Side-chain requirements of a nanobody modelled against a bacterial translation initiation factor

A glutamate at the end of a helix is the most distinctive residue of the site examined on this translation initiation factor from Bacteroidota. Beside it lie a partly hydrophobic helical face and several other acidic residues. All structures and binding outcomes described here were predicted in silico, and none was measured.

Target sequence: MKKKNNSGMVYSTNPNYTFEEQESSATTPEPEEQLLYVERDRKGRKGKTATLIAGFEGAEEDLKELARVLKAKCGVGGTAKNGEIIIQGDLRDKILGILQSEGYKVKKRGG

Starting nanobody sequence: QVQLQESGGGLVQAGGSLRLSCAASGNTYESFSMGWYRQAPGKEREFVAAIRLFNRTKYADSVKGRFTISRDNAKNTVYLQMNSLKPEDTAVYYCASYGGTYWGQGTQVTVSS

Predicted starting complex, target first:
Amino acid sequence: MKKKNNSGMVYSTNPNYTFEEQESSATTPEPEEQLLYVERDRKGRKGKTATLIAGFEGAEEDLKELARVLKAKCGVGGTAKNGEIIIQGDLRDKILGILQSEGYKVKKRGG
Amino acid sequence: QVQLQESGGGLVQAGGSLRLSCAASGNTYESFSMGWYRQAPGKEREFVAAIRLFNRTKYADSVKGRFTISRDNAKNTVYLQMNSLKPEDTAVYYCASYGGTYWGQGTQVTVSS
């Protein structure tokens, strides 16, 4: 089951008359309609750091495609699962820049 | 830094076709999404087509059904197939990253009647 993230801030922001259905007929919202979080992930890594991207809403195949783009642009490994992407390395600032260049709203979280 | 290089422009008669290419090189840490814009003499630059993540495409109304944008990720190249060309399509065509951070030099397309 995919549940719309409703952590207090997710409301419909679509204009009433646009072509969104035609250009965005997939289940994944446009980047501008999502808020992603980028944070450090150190759990189970013996002092090594990965970067977690959270908050993605959309199809699993689109999450995996976003992960492939991030891995390619960062030159490192990573995984995608359950609305989250983990990218090896402490790359929050770089990943924030890449996601913002694609139109995502992005916040750093954790520290 | 990212460098964008257009090619494939030229002179063509109305009703003809051209395929533009936009090759991206250099640092690839910038936007994956790309678009085509055009500017005719004395007019403002206008949006033509874009291809974004998840292969989502968007077209200006004036080119829908005639132009097709596509991408070859292995070659870091975006294409614009332009069919059924009209004199009104005459312009310098630019490829650009999404958001307009990087622009190519432009390629001239001239459609004669």

Residues were numbered sequentially along each chain, without an antibody numbering scheme. In the starting model, the glutamate, target E102, was contacted by all three CDR loops. Each variant was compared with the baseline, the best design up to that point. Substitutions were always in the binder, and the contact partners named are target residues.

The first variant combined S to I at position 33 with F to M at position 54. S33 had hydrogen-bonded to E102, and F54 had rested against T28, F56, D62 and E65. The pair sharply reduced predicted binding. No reliable complex emerged, perhaps because isoleucine lacks a hydroxyl and methionine a flat ring.

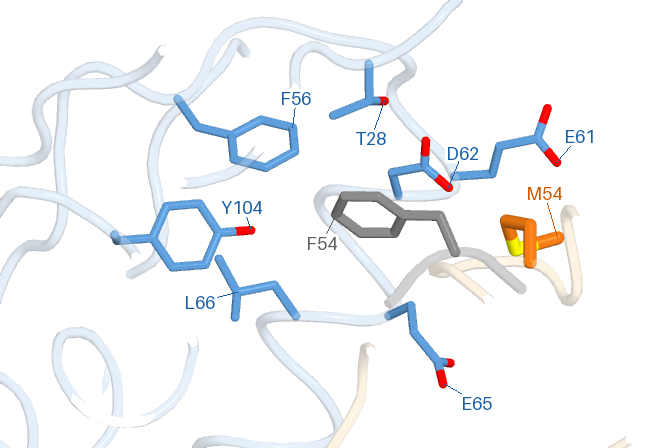
F to M at position 54 is shown near target F56, D62 and E65, with the old side chain gray, the new one orange and target residues blue. These views use one predicted model apiece and draw its polar contacts as dashes; the discussion ignores those that don't recur across predictions.

S to P at position 31 was paired with R to N at position 56. S31 had hydrogen-bonded to S101 and E102, while R56 had bonded to the T28 backbone and formed a salt bridge with target E30. This variant underperformed the baseline in the prediction. The binder shifted, P31 only grazing K73 and E102, and N56 only Y11. Neutral asparagine probably could not replace arginine's reach and charge.

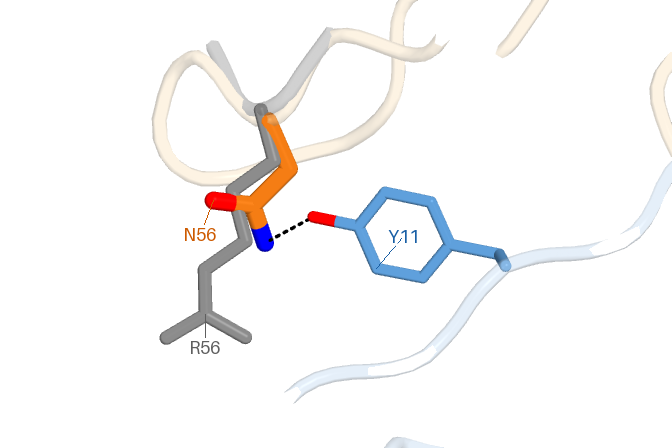
R to N at position 56 is shown near target Y11, with the old binder laid onto the new pose.

S to V at position 31 came with T to K at position 57. These replaced the serine bonded to S101 and E102 and a threonine that brushed E23. The combination was predicted to benefit binding and became the baseline. In a shifted pose, the V31 backbone bonded to K73, K57 brushed E20, and binder F32 and L53 gained packing against E102 and L66, respectively. Closer seating may explain the gain, though neither substitution was isolated.

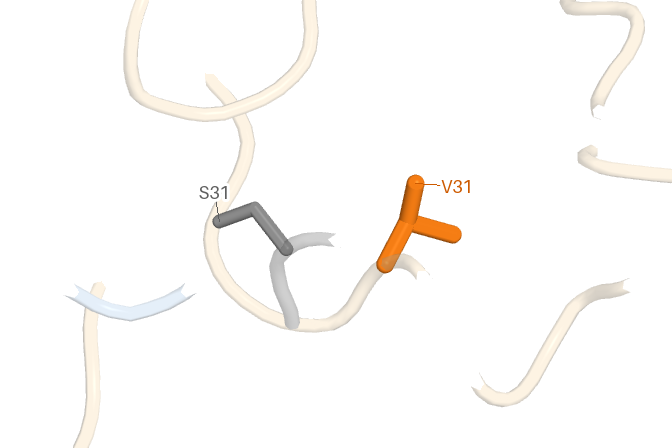
S to V at position 31 is shown with the old binder laid onto the new pose and no target residue close enough to draw.

F to Q at position 32 accompanied S to N at position 33. F32 had lain against V69, K73 and E102, and both residues had hydrogen-bonded to E102. Computed affinity fell far below the baseline. No dependable pose was found, suggesting that two amides poorly replaced a ring and a small hydroxyl.

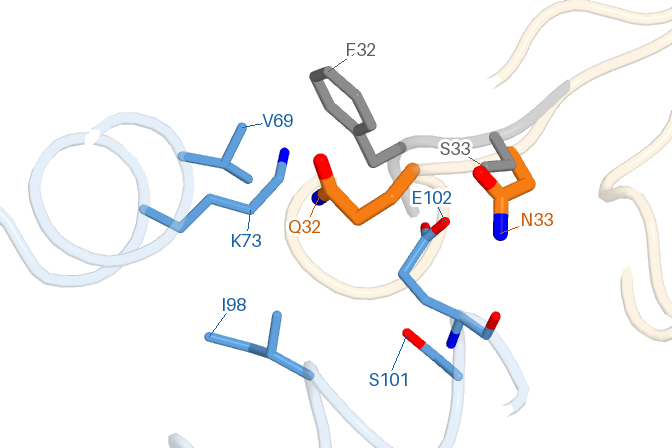
F to Q at position 32 and S to N at position 33 are shown near target V69, K73 and E102, with the variant laid onto the earlier pose.

S to A at position 33 and Y to N at position 98 altered two partners of E102, the tyrosine having also hydrogen-bonded to E32. The modelled association seemed to deteriorate greatly. The binder could not be placed with confidence, plausibly because both hydroxyls facing these glutamates were gone.

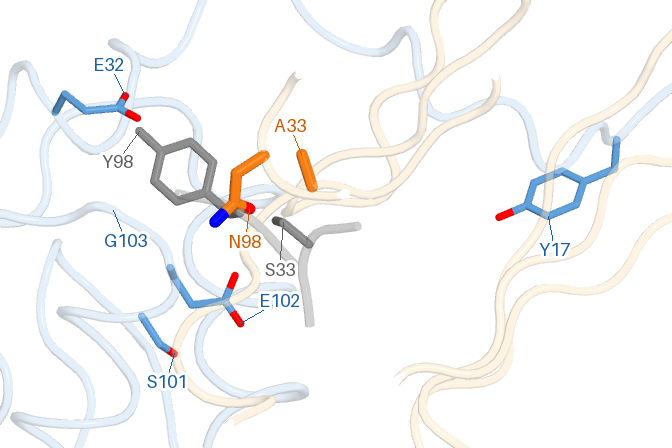
Y to N at position 98 and S to A at position 33 are shown near target E32 and E102.

Y to E at position 29 was joined by R to G at position 56. Y29 had touched K73, K94 and I98, while R56 had engaged target E30 and the backbone of S25 and T28. Their effect was a steep loss of predicted binding. No credible complex formed, and the added negative charge probably suited this acidic site poorly.

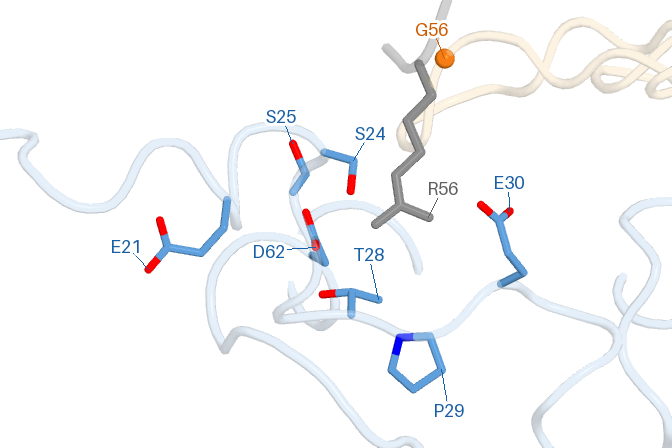
R to G at position 56 is shown near target S25, T28 and E30.

Y to F at position 29 was combined with V to S at position 31. Both old residues had contacted K73, the tyrosine also reaching K94 and I98. The variant was predicted to bind less well than the baseline. F29 and S31 made only glancing contacts, and binder L53 left L66. Restoring serine may have undone the earlier reseating.

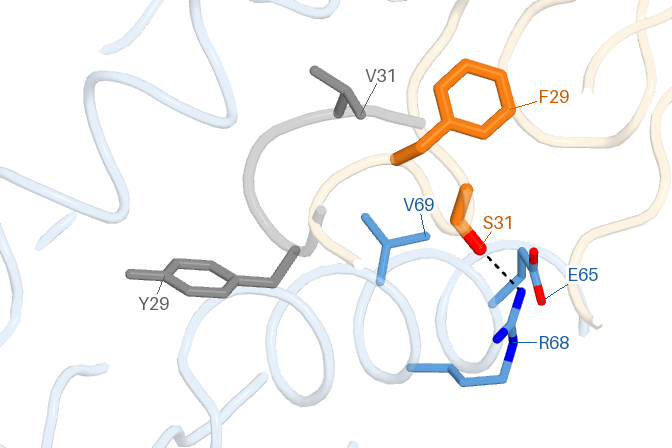
V to S at position 31 and Y to F at position 29 are shown near target E65, R68 and V69, with the old binder laid onto the new pose.

F to Q at position 54 came with G to D at position 100. The ring had covered T28, F56, D62 and E65, whereas the glycine had no steady partner. The pair was predicted to be highly detrimental. No reliable pose remained, which could reflect lost packing, the added acid or both.

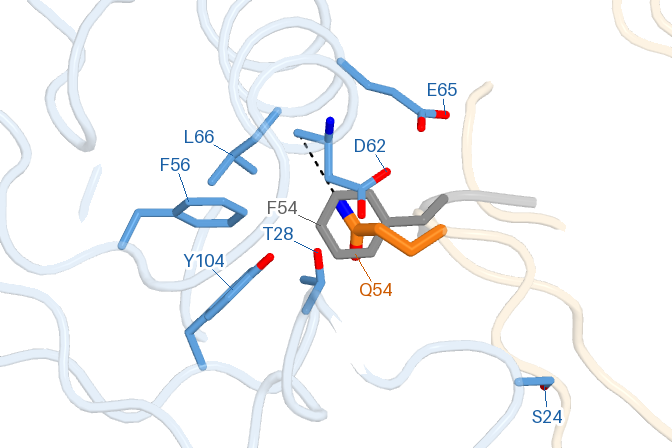
F to Q at position 54 is shown near target T28, F56, D62 and E65.

Y to D at position 29 and F to H at position 54 replaced the rings lying against I98 and F56, respectively. They lowered computed affinity greatly. The complex was left uncertain, and histidine may have been too small and polar a substitute for phenylalanine.

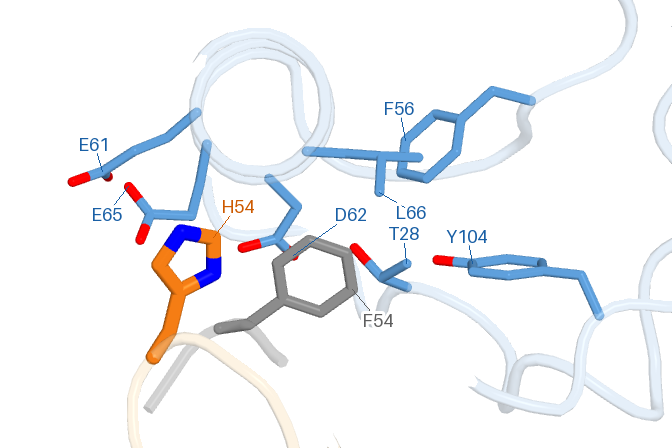
F to H at position 54 is shown near target F56, D62 and E65.

Y to F at position 29 was next paired with F to R at position 32. Both original rings had pressed against K73, with F32 also covering V69 and E102. The predicted association appeared much weaker. No convincing pose was obtained, possibly because arginine brought positive charge beside a valine and a lysine.

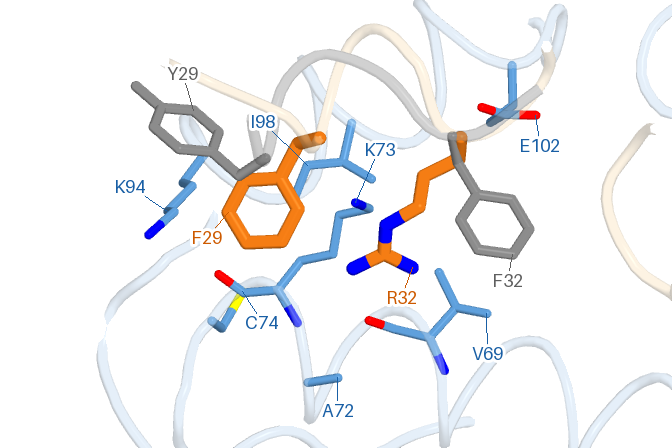
Y to F at position 29 and F to R at position 32 are shown near target V69, K73 and I98, with the variant laid onto the earlier pose.

F to W at position 32 accompanied K to Y at position 58. F32 had contacted V69, K73 and E102, and K58 had rested on E20. The change reduced predicted binding. W32 kept the same partners and Y58 hydrogen-bonded to target E30, but the binder moved and its L53 lost L66. The bulkier rings may have disturbed the fit.

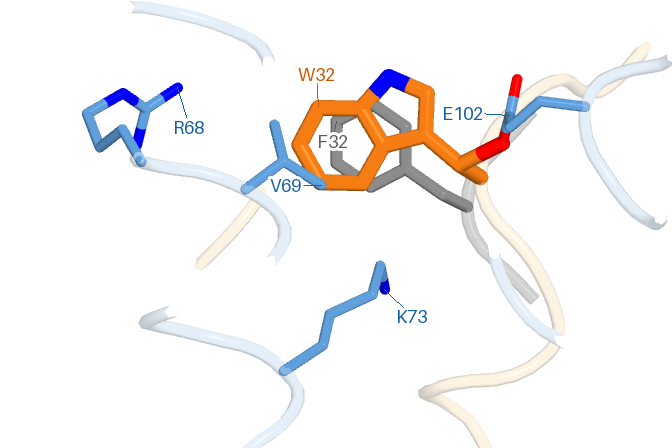
F to W at position 32 is shown near target V69, K73 and E102.

L to F at position 53 was made with K to N at position 58. L53 had sat among L66, E102 and Y104, and K58 against E20. In the model, this binder fell far short of the baseline. F53 exchanged Y104 for V69, N58 had no stable partner, and the F54 backbone bonded to E65. The larger side chain may have pushed the loop aside.

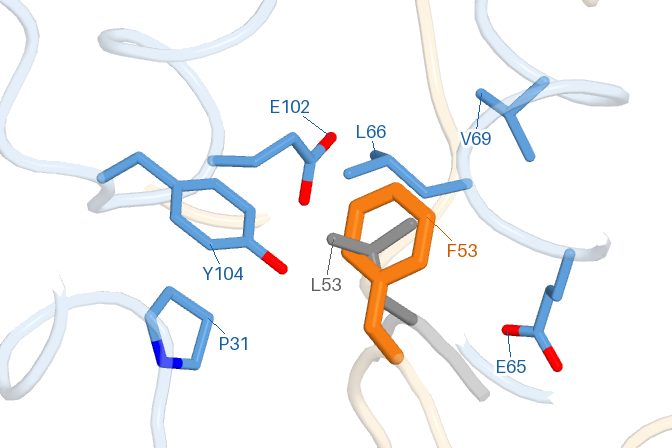
L to F at position 53 is shown near target L66, V69, E102 and Y104.

R to P at position 56 and K to L at position 58 removed residues that had engaged S25, T28 and E30, and E20, respectively. They were predicted to harm binding severely. No trustworthy complex resulted, consistent with losing two positive charges opposite an acidic stretch.

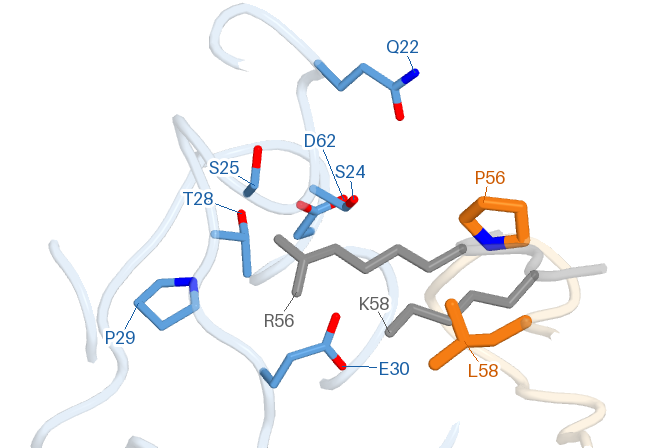
R to P at position 56 and K to L at position 58 are shown near target S25, T28 and E30.

L to F at position 53 recurred with N to D at position 55. L53 had contacted L66, E102 and Y104, and N55 had hydrogen-bonded to E23. Predicted affinity dropped well below the baseline. In a displaced pose, F53 kept those partners and added V69, while D55 merely brushed E65. Crowding or charge repulsion may have outweighed the extra packing.

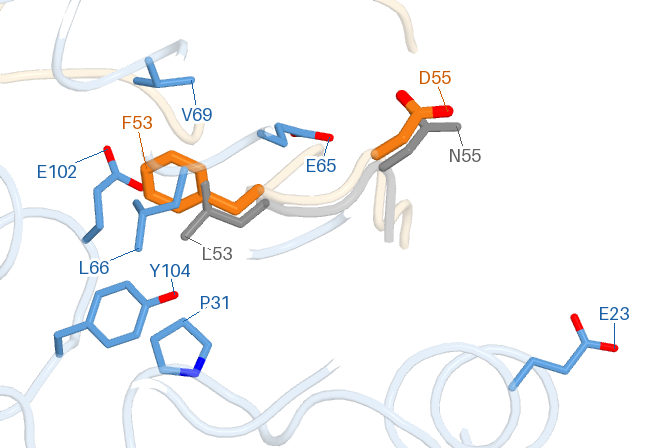
L to F at position 53 and N to D at position 55 are shown near target E23, E65, L66 and Y104.

F to E at position 54 was combined with K to R at position 58. F54 had lain on T28, F56, D62 and E65, and K58 on E20. The computed association seemed to worsen drastically. No secure pose was found, and since arginine preserved the charge, a glutamate facing two acids was the likelier cause.

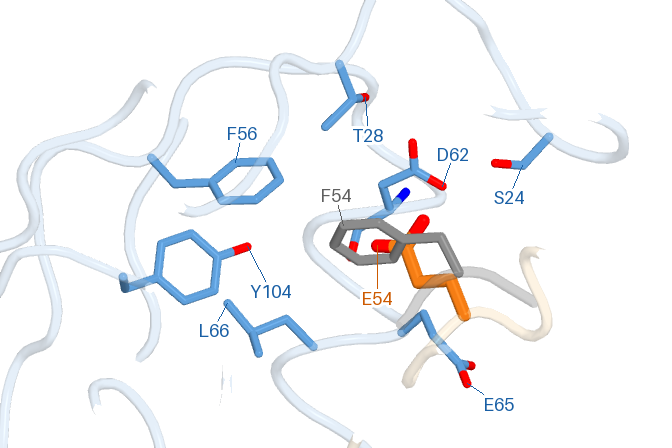
F to E at position 54 is shown near target F56, D62 and E65, with the variant laid onto the earlier pose.

Y to S at position 29 came with G to K at position 99. Y29 had touched K73, K94 and I98, while G99 had no steady contact. The pair boosted predicted binding and became the baseline. S29 retained I98, and K99 bonded to the Q100 backbone. As the pose shifted, binder E30 settled against G97, I98 and S101, although it and F32 each lost a backbone hydrogen bond. The smaller serine may have allowed this approach, but the lysine could equally have driven the gain.

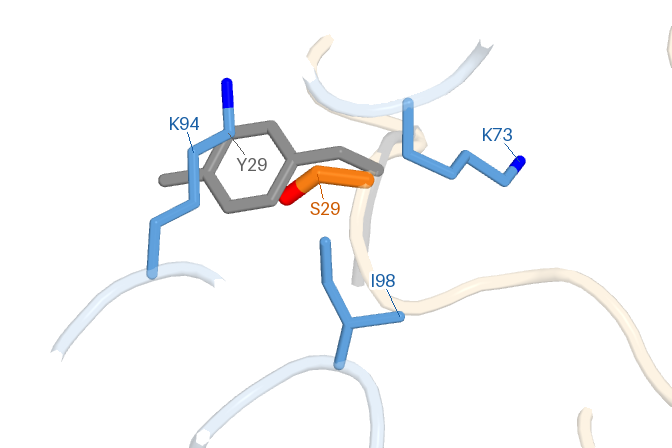
Y to S at position 29 is shown near target K73, K94 and I98.

L to I at position 53 accompanied F to V at position 54. L53 had contacted L66, E102 and Y104, and F54 had covered F56, D62 and E65. The variant was predicted to underperform the baseline by a wide margin. I53 touched V69 and E102, V54 reached only L66, and binder R56 switched its salt bridge from E30 to D62. The beta-branched side chains apparently filled this surface poorly.

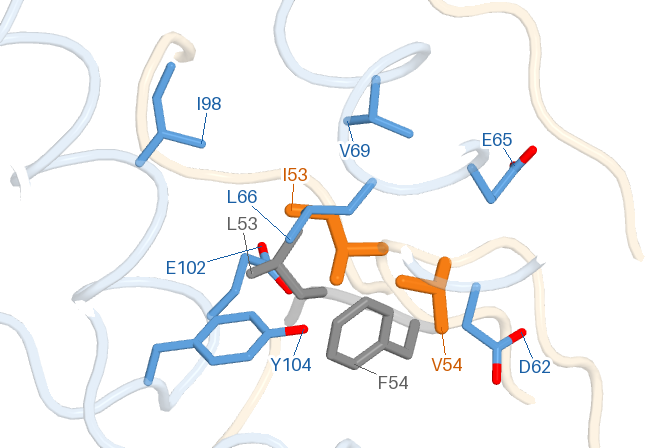
L to I at position 53 and F to V at position 54 are shown near target L66, V69, E102 and Y104.

F to I at position 54 was paired with Y to F at position 98. F54 had lain on F56, D62 and E65, and Y98 had bonded to E32 and rested on E102. The pair was predicted to be strongly unfavorable. I54 traded F56 for L66, F98 made only slight contacts, and binder E30 left I98 and S101. Losing both the aromatic pairing and the hydroxyl probably loosened the interface.

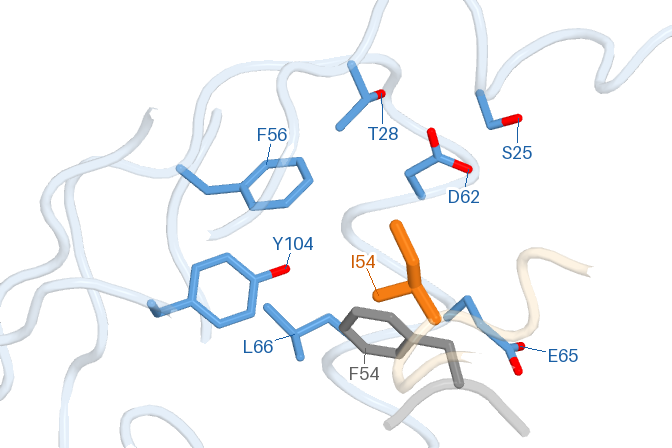
F to I at position 54 is shown near target F56, D62, E65 and L66.

The best design overall carried Y to S at position 29, S to V at position 31, T to K at position 57 and G to K at position 99. It had a confidently modelled interface and was predicted to bind far better than the starting nanobody.

Final sequence: QVQLQESGGGLVQAGGSLRLSCAASGNTSEVFSMGWYRQAPGKEREFVAAIRLFNRKKYADSVKGRFTISRDNAKNTVYLQMNSLKPEDTAVYYCASYKGTYWGQGTQVTVSS

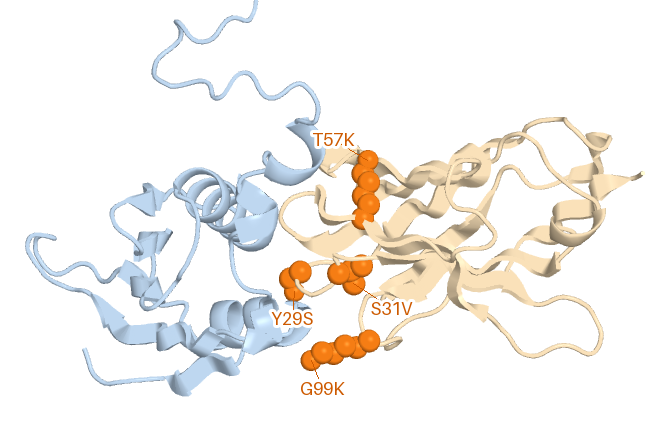
The final complex is shown with the target pale blue, the binder pale orange and side chains differing from the start as orange spheres.

The predictions favored a binder with a hydrophobic center and polar partners for the target's glutamates, although paired substitutions left each individual preference an inference. The center comprised binder F32 against V69, K73 and E102, L53 among L66, E102 and Y104, and F54 against F56, D62 and E65. Around it, the hydroxyls of binder S33 and Y98 met E102 and E32, and R56 paired with target E30. Binder R52, never varied, bridged E30 and E32. At the edge, the favored design had a small serine at position 29, valine at 31, and lysines at 57 and 99.

The predictions argued against adding acidic residues, removing the hydroxyls at positions 33 and 98, or giving up the arginine at 56. They also disfavored larger rings at 32 and 53, polar side chains at 32, and every replacement tried for the phenylalanine at 54.